# Fitting an antibody to the surface of a bacterial Rieske domain

The binding site on this bacterial Rieske domain-containing protein poses a problem of mixed chemistry. Valine, methionine and tyrosine side chains lie among amides and charges of both signs. A binder must cover the nonpolar patches while leaving each buried polar group with a partner. Here an antibody Fv was altered one substitution at a time, and each variant was compared with the template, the best design up to that point. All structures and binding effects were calculated, and only experiments could confirm them.

Target sequence: MKTLIRENTNVAGHLLKGKWESPLKTVDDLQTDEGSVIRVNGKRAGAYKDKNQNVYMVDTTCRHMGCEVEWNSGDRTWDCPCHGSRYSVTGEVLEGPAKQPLNKVEE

Starting antibody: VH: EVQLQQSGAELVRPGASVKLSCTASGFSLRFFWIHWVKQRPEQGLEWIGRIFAYKGKSEYDPSFQGKATITADTSSNTAYLELSSLTSEDTAVYYCTRLDLTLPGEKYYWGQGTSVTVSS VL: DIQMTQSPASLSASVGETVTITCRASGNIDDDLAWYQQKQGKSPQLLVYNTNNLADGVPSRFSGSGSGTQYSLKINSLQPEDFGSYYCQHIDYGGRLTFGGGTKLEVK

This is the structural model for those sequences.
């Protein structure tokens, strides 16, 4: 009971924390080989800038339970902190429990 | 599927201008550098310049300053190359390209090329 | 600015031979070098990226090597479909594309 409650509270914290972080980087703030959650046209997006200066954009909402994914610079992946789903730079599923790729960012 | 589709062949007179198009499908060109490359008959590949449509930022090889103008229209997902004051030296095939050589599964995309012939 | 010196400019060889094409960069390019094949009338097709990684669908008879300023493309046991033009290419962090002058590989 106590452990289950703690784990569920931690998952809820990750969901809320990801939605609350307001002062985001913009595309211009990205360094080469950097992934980050950024602001584009007033919306949140996950972005990675490659060594050719291209920017790859994904919707950061995990397709399992809607937690916000975080950038893992060591693996160049988007990782869901809630249940461990992992996605490629372009949002393709690498590890479940998610079964669908991250949504494309419009604009 | 990612593709770059280029406009058709052009036959033009010296002194005129021409505007070539490169339309992206399968991705938004807004956050990718689109490069333009020239290849004269039986010769090598020359970089003209590139554009990042999000900021409308274009960059050129110095030898194409004043000759080439690179623009993009994000609403039509199309990059453009305009060549001015055409001479016989502008007779070439012009390619647009997007390069993704740094990611897993390394991908590259070249348009099919547009032939421009400058003839009196 | 980095310049790429590709050699030879042309090369005649027979099916079954092994050939090597080289590119020298005017400065260290940290293995950021690609090789392309171009058939007449077609756009360039990627063979090798980051010096020695084969692109998808490229036969294993192609291999790249090199470091620093010296790079090579090797084609073992030439096949009829290997004749055409070859280019090395570098892209720097400023995004400029630099091409070697090309090598035309012709059947002997």
């Amino acid at each position: 009971m106590k452990t289950l409650i703690r784990e569920n509270t931690n998952v809820a914290g990750h969901l809320l924390k990801g939605k609350w972080e307001s002062p985001l980087k913009t595309v211009d703030d990205l360094q080469t080989d950097e992934g980050s959650v950024i602001r584009v046209n007033g919306k949140r997006a996950g972005a990675y800038k490659d060594k050719n200066q291209n920017v790859y954009m994904v919707d950061t909402t995990c397709r399992h339970m809607g937690c916000e994914v975080e950038w893992n610079s060591g693996d160049r992946t988007w990782d869901c902190p809630c249940h461990g789903s992992r996605y490629s730079v372009t949002g393709e599923v690498l590890e479940g429990p998610a079964k669908q790729p991250l949504n494309k960012v419009e604009e | 599927e990612v593709q770059l589709q280029q406009s058709g062949a052009e036959l033009v007179r010296p002194g005129a201008s021409v505007k070539l198009s490169c339309t992206a499908s399968g991705f938004s060109l807004r956050f990718f550098w689109i490069h333009w490359v020239k290849q004269r008959p039986e010769q090598g590949l020359e970089w003209i310049g590139r554009i990042f449509a999000y900021k409308g930022k274009s960059e050129y090889d110095p030898s194409f300053q004043g000759k080439a103008t690179i623009t993009a229209d994000t609403s039509s997902n199309t990059a453009y190359l305009e060549l001015s004051s055409l001479t016989s030296e502008d007779t070439a095939v012009y390619y647009c390209t997007r390069l993704d050589l740094t990611l897993p599964g390394e991908k590259y995309y070249w348009g099919q090329g547009t032939s421009v012939t400058v003839s009196s | 600015d980095i310049q790429m010196t590709q050699s030879p400019a042309s090369l005649s060889a027979s099916v079954g031979e092994t050939v090597t094409i080289t590119c020298r960069a005017s400065g260290n390019i940290d293995d950021d070098l690609a090789w392309y094949q171009q058939k007449q009338g077609k756009s360039p097709q990627l063979l090798v990226y980051n010096t020695n990684n084969l692109a998808d669908g490229v036969p294993s008879r192609f291999s790249g090597s090199g470091s620093g300023t010296q790079y090579s493309l090797k084609i073992n046991s030439l096949q009829p479909e290997d004749f055409g033009s070859y280019y090395c290419q570098h892209i720097d962090y400023g995004g400029r594309l630099t091409f070697g002058g090309g090598t035309k590989l012709e059947v002997k």

The prefixes H: and L: mark the antibody's heavy and light chains, and residues without a prefix belong to the target. Numbering runs sequentially along each chain and follows no antibody scheme.

In the starting model, CDR-H1 lay along the target strand from Gln53 to Met57, and CDR-H2 met the helical residues Val27 and Asp28. CDR-H3 reached Tyr56 and Val89, while the light chain touched the loop at Lys51 and Asn52.

## CDR-H1 and CDR-L3

H:Gly26Phe left predicted affinity about the same. The glycine had no consistent contact, and the new ring only grazed Lys104. Some packing appeared in CDR-H3, against Asp50, Lys51 and Tyr56, but brought no net benefit, so the template was retained.

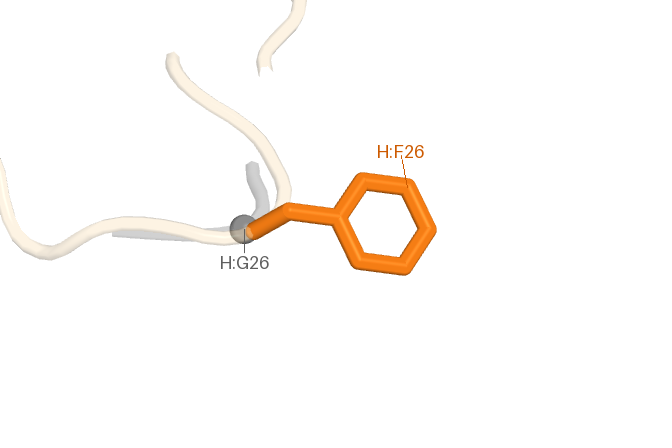
H:Gly26Phe, with no target residue near enough to draw; close-ups show the old side chain in gray, the new one in orange and target residues in blue. Here and below, any dashes link polar atoms that lie close in one sampled model; only those that persist from model to model count as bonds in the text.

H:Arg30Ile was level with the template by the score. The arginine's hydrogen bond to Asn41 gave way to a marginal contact with Glu107. That bond was probably worth little, as is common when water can supply an equivalent partner.

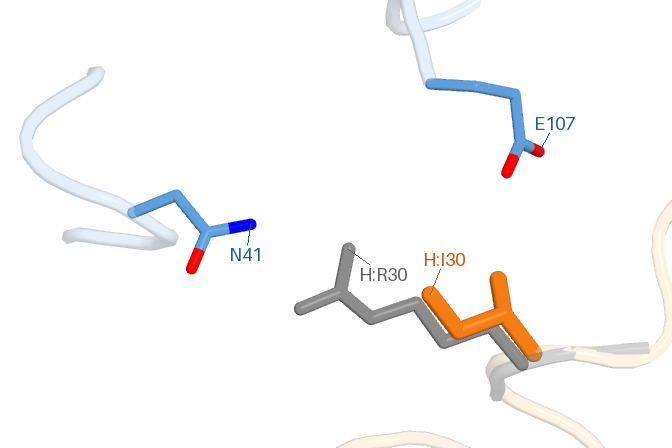
H:Arg30Ile beside target Asn41 and Glu107.

L:Tyr93Phe also made no appreciable difference to predicted affinity. This CDR-L3 tyrosine had only brushed Lys51, and the phenylalanine made no lasting contact, so the hydroxyl appeared dispensable.

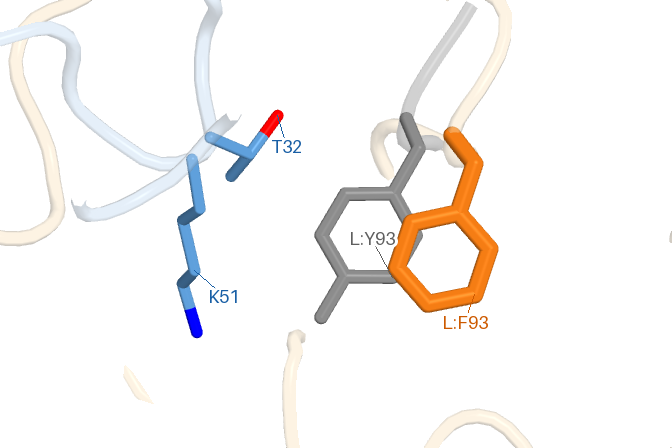
L:Tyr93Phe with target Thr32 and Lys51.

With H:Phe31Leu, predicted affinity fell. The phenylalanine had rested against Val27, Val55 and Met57 while its backbone hydrogen-bonded to that of Val55. The variant could not be placed reliably on the target. Leucine is also hydrophobic, but its shorter, branched side chain may have been unable to span this patch as a flat ring did.

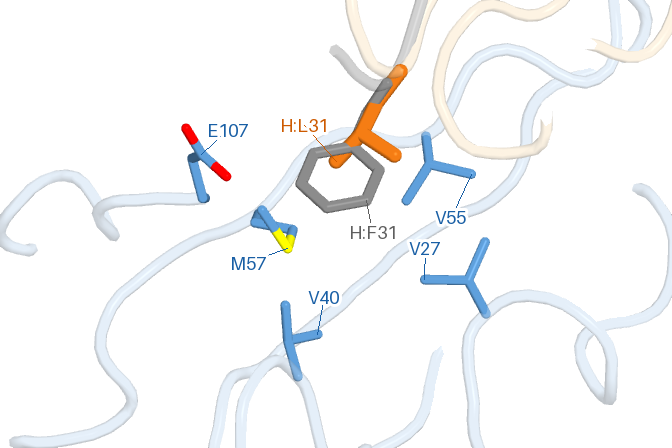
H:Phe31Leu among target Val27, Val40, Val55, Met57 and Glu107.

H:Phe32Tyr was inferior by the score. The original ring lay against Asn54 and Tyr56, and adding a hydroxyl left the binding geometry uncertain. There may have been no room, or no hydrogen-bonding partner, for an oxygen at the ring's tip.

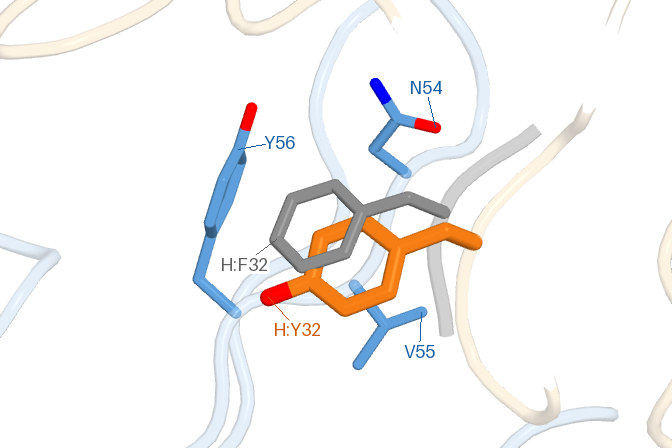
H:Phe32Tyr against target Asn54, Val55 and Tyr56.

L:Asp92Asn had little effect on predicted affinity. Neither the acid nor the amide engaged the target consistently, which suggested that this charge mattered little. Elsewhere, H:Leu101 gained packing against Lys51 and L:Ile91 lost its contact with Asn52.

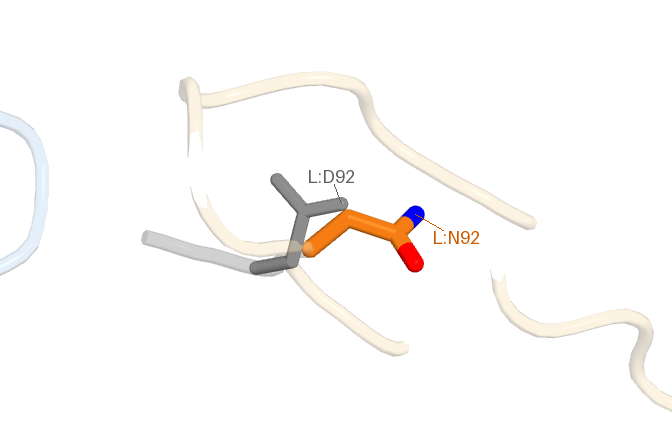
L:Asp92Asn, with the old binder overlaid on the new pose and no target residue close enough to show.

H:Phe32Gln lowered predicted affinity. No dependable model of the complex emerged. Glutamine can form hydrogen bonds, but its flexible, polar side chain was probably a poor replacement for the broad face that phenylalanine presented to Asn54 and Tyr56.

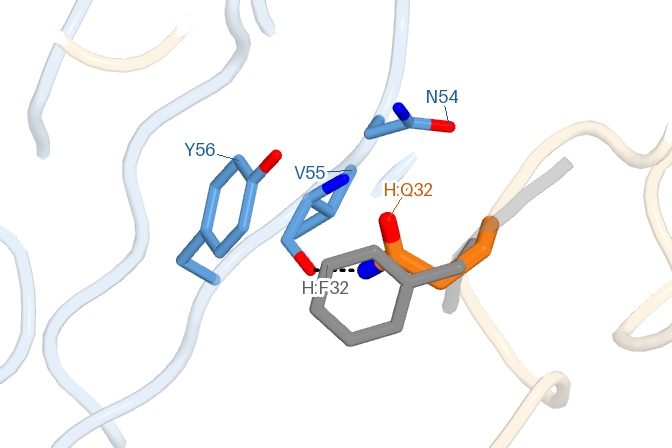
H:Phe32Gln next to target Asn54, Val55 and Tyr56.

## CDR-H3 and its neighbours in CDR-H1

H:Leu99Met scored about as well as the template. This CDR-H3 position kept its backbone hydrogen bond to Asn54 and added another to Asn52. Both used main-chain atoms, which may explain why exchanging similar side chains mattered so little, and the leucine stayed.

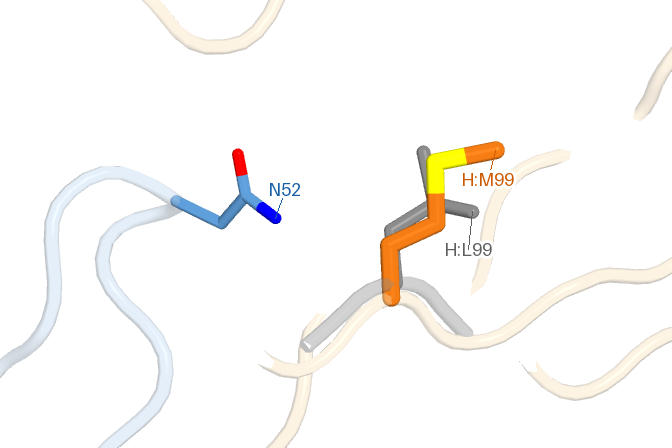
H:Leu99Met near target Asn52.

Predicted affinity fell with H:Phe32Leu. This substitution kept the position nonpolar, yet the antibody's placement was again unresolved. Hydrophobicity alone was apparently insufficient against Asn54 and Tyr56, pointing to a need for the ring's size or flatness.

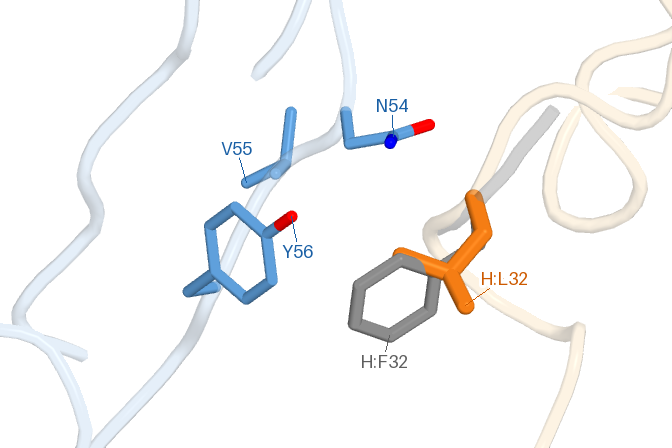
H:Phe32Leu alongside target Asn54, Val55 and Tyr56.

H:Phe32His proved inferior by the score. Histidine offered a flat ring, but it too gave no trustworthy binding geometry. Being smaller and more polar than phenylalanine, it would be expected to cover less of Asn54 and Tyr56 and to be harder to strip of water.

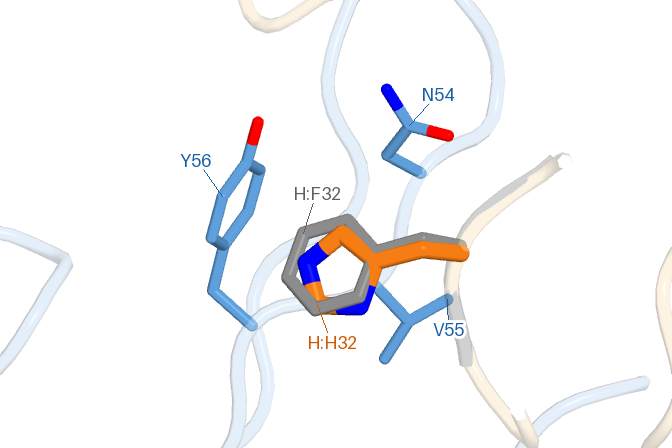
H:Phe32His facing target Asn54, Val55 and Tyr56.

H:Leu103Val left predicted affinity essentially unchanged. The leucine had touched Tyr48, Tyr56 and Val89, and the shorter valine kept the latter two. Reaching Tyr48 therefore seemed to add little.

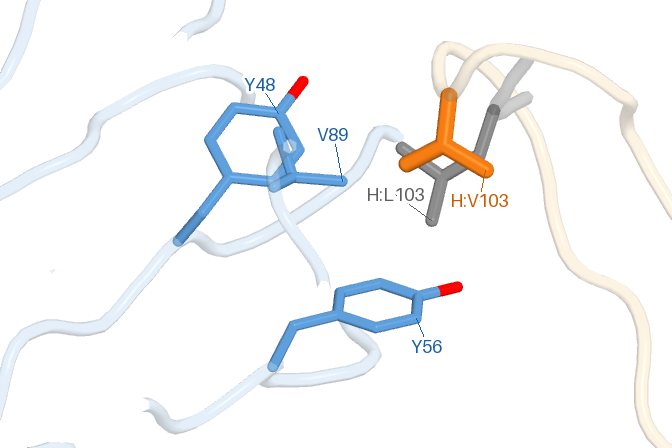
H:Leu103Val with target Tyr48, Tyr56 and Val89.

H:Trp33Leu was comparable to the template by the score. Leucine could not reproduce the indole's hydrogen bond to the Gln53 backbone, but it preserved the packing against Gln53 and the main-chain bond to Asn54. A smaller nonpolar group appeared adequate in this template, although it gave no reason to replace the tryptophan.

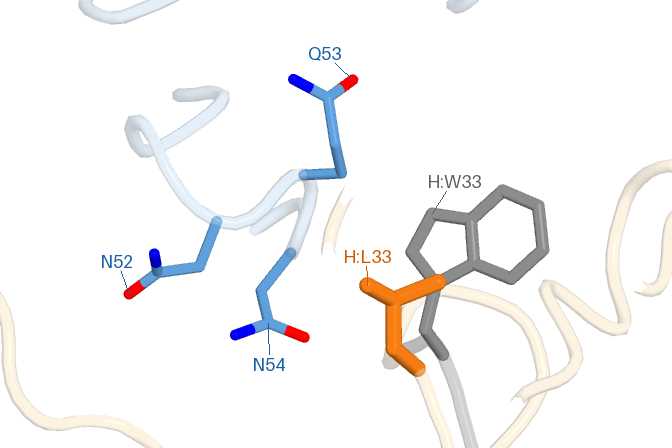
H:Trp33Leu beside target Asn52, Gln53 and Asn54.

H:Phe32Ser caused predicted affinity to fall. Serine removed nearly all the surface that had met Asn54 and Tyr56, and the complex could not be modelled with confidence. Taken together, the substitutions here suggested a requirement for a large, flat ring without polar groups.

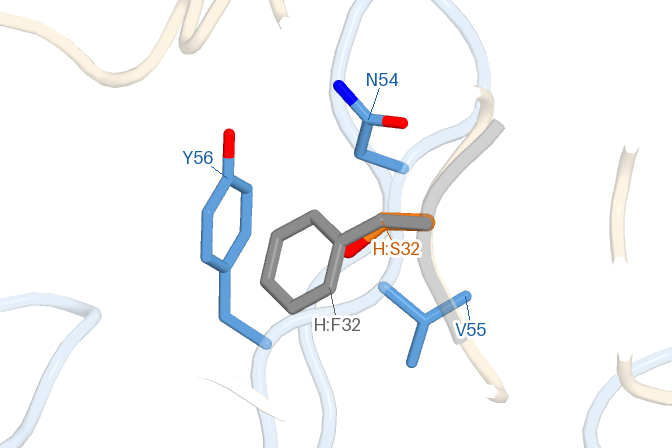
H:Phe32Ser opposite target Asn54, Val55 and Tyr56.

H:Thr102Ile was superior by the score and became the new template. The threonine had leaned on Lys51, whereas the isoleucine packed against Tyr56 and Val89. Both residues are β-branched, but isoleucine has an ethyl group in place of the hydroxyl, which plausibly suited this nonpolar patch. Hydrogen bonds also appeared from H:Ser28 to Glu107, from H:His35 to Asn52 and from the H:Leu101 backbone to Asp50, so a wider settling of the interface may have contributed.

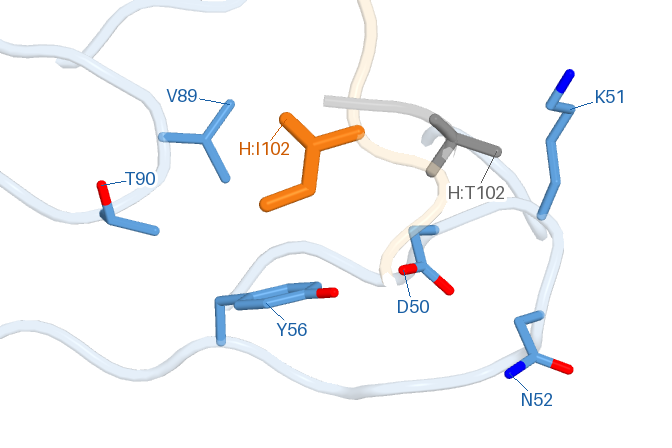
H:Thr102Ile amid target Asp50, Lys51, Asn52, Tyr56, Val89 and Thr90.

## The heavy chain along the strand and the Asn52 loop

H:Trp33Glu, made on the template carrying H:Ile102, lowered predicted affinity. Like leucine earlier, glutamate kept the packing on Gln53 and the backbone bond to Asn54 while losing the indole's hydrogen bond. The contacts therefore did not explain the different outcomes. One possibility was the cost of partly burying a carboxylate without a compensating charge, though the two variants also had different templates.

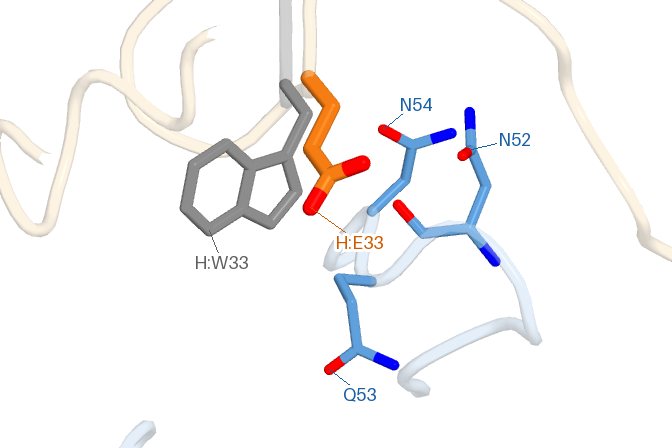
H:Trp33Glu near target Asn52, Gln53 and Asn54.

Predicted affinity rose with H:Phe31Tyr, and the substitution was carried forward. Tyrosine retained the packing on Val27, Val55 and Met57 and the backbone bond to Val55, but lost a contact with Val40 that phenylalanine made in this template. No hydrogen bond was identified for the hydroxyl, so the source of the gain remained unclear. Set beside the leucine variant, the result supported a preference for an aromatic ring.

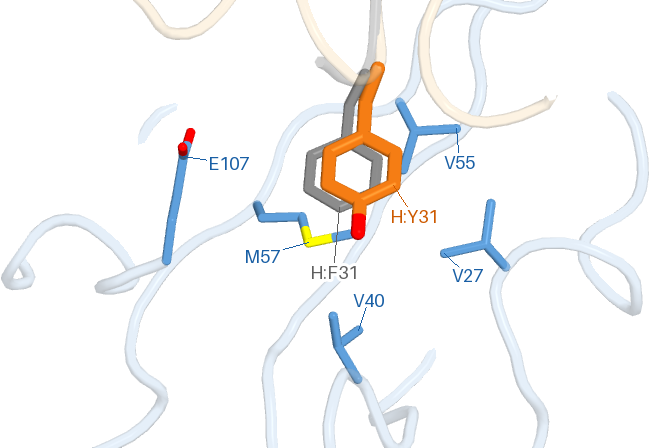
H:Phe31Tyr with target Val27, Val40, Val55, Met57 and Glu107.

H:Arg50Ser was far superior by the score and joined H:Ile102 and H:Tyr31 in the template. This CDR-H2 arginine had only skimmed Asn52, and the serine made no persistent contact, so the changes lay elsewhere. H:Trp33 shifted its packing from Gln53 to Asn52 and hydrogen-bonded to the Asn52 backbone, while the H:Gly26 backbone gained a bond to Lys104. Asn52 in turn lost a backbone bond from H:Leu99 and packing from L:Ile91. Removing a bulky, charged group that contributed little may have allowed the target loop to sit more favorably against the tryptophan.

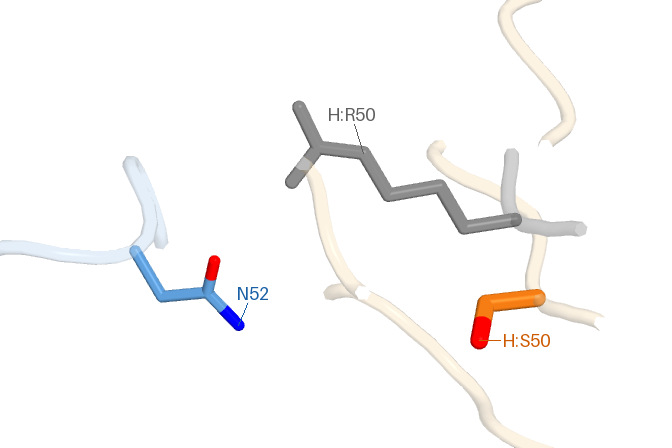
H:Arg50Ser near target Asn52.

With H:Asp100Leu, predicted affinity fell sharply, and the aspartate was kept. It had both packed against Tyr56 and hydrogen-bonded to it, and the leucine variant yielded no reliable arrangement of the complex. In the starting model this aspartate lay near the like charge of Asp50, which could have looked like a liability. Its hydrogen bond, and perhaps a role in shaping CDR-H3, apparently mattered more than any repulsion.

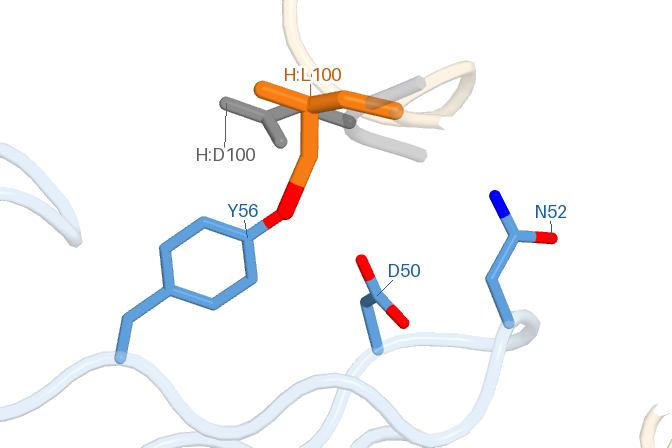
H:Asp100Leu with target Asp50, Asn52 and Tyr56.

## The resulting interface

The best design was H:Phe31Tyr + H:Arg50Ser + H:Thr102Ile. Its predicted affinity was far above that of the starting antibody, and its interface was modelled with confidence.

Final antibody: VH: EVQLQQSGAELVRPGASVKLSCTASGFSLRYFWIHWVKQRPEQGLEWIGSIFAYKGKSEYDPSFQGKATITADTSSNTAYLELSSLTSEDTAVYYCTRLDLILPGEKYYWGQGTSVTVSS VL: DIQMTQSPASLSASVGETVTITCRASGNIDDDLAWYQQKQGKSPQLLVYNTNNLADGVPSRFSGSGSGTQYSLKINSLQPEDFGSYYCQHIDYGGRLTFGGGTKLEVK

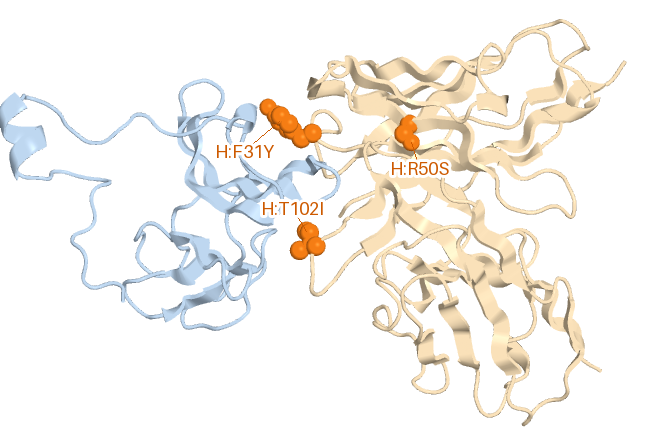
The final complex, with the target in pale blue, the antibody in pale orange and the side chains that differ from the start as orange spheres.

The predictions favored a binder centered on the target strand from Asn54 to Met57, held by backbone hydrogen bonds from heavy-chain positions 31, 33 and 99. Position 31 needed an aromatic ring over Val27, Val55 and Met57, preferably tyrosine. Position 32, against Asn54 and Tyr56, did best with phenylalanine and tolerated none of the replacements tried. Tyr56 was also served by a hydrogen-bonding aspartate at H:100 and by isoleucine at H:102, which extended the nonpolar cover to Val89.

Near Asn52, the predictions favored a small residue at H:50 and a nonpolar one at H:33, although leucine was tested there only before the tryptophan changed partners. Salt bridges from H:Lys55 to Asp28 and from L:Asp32 to Lys51 flanked the site, but their value was not tested. The substitutions tried at H:26, H:30, H:99, H:103, L:92 and L:93 offered no computed advantage. The choices to avoid, by these predictions, were losing the ring at H:31, altering H:Phe32, placing an acid at H:33, keeping the bulky arginine at H:50 and trading H:Asp100 for a hydrophobic side chain.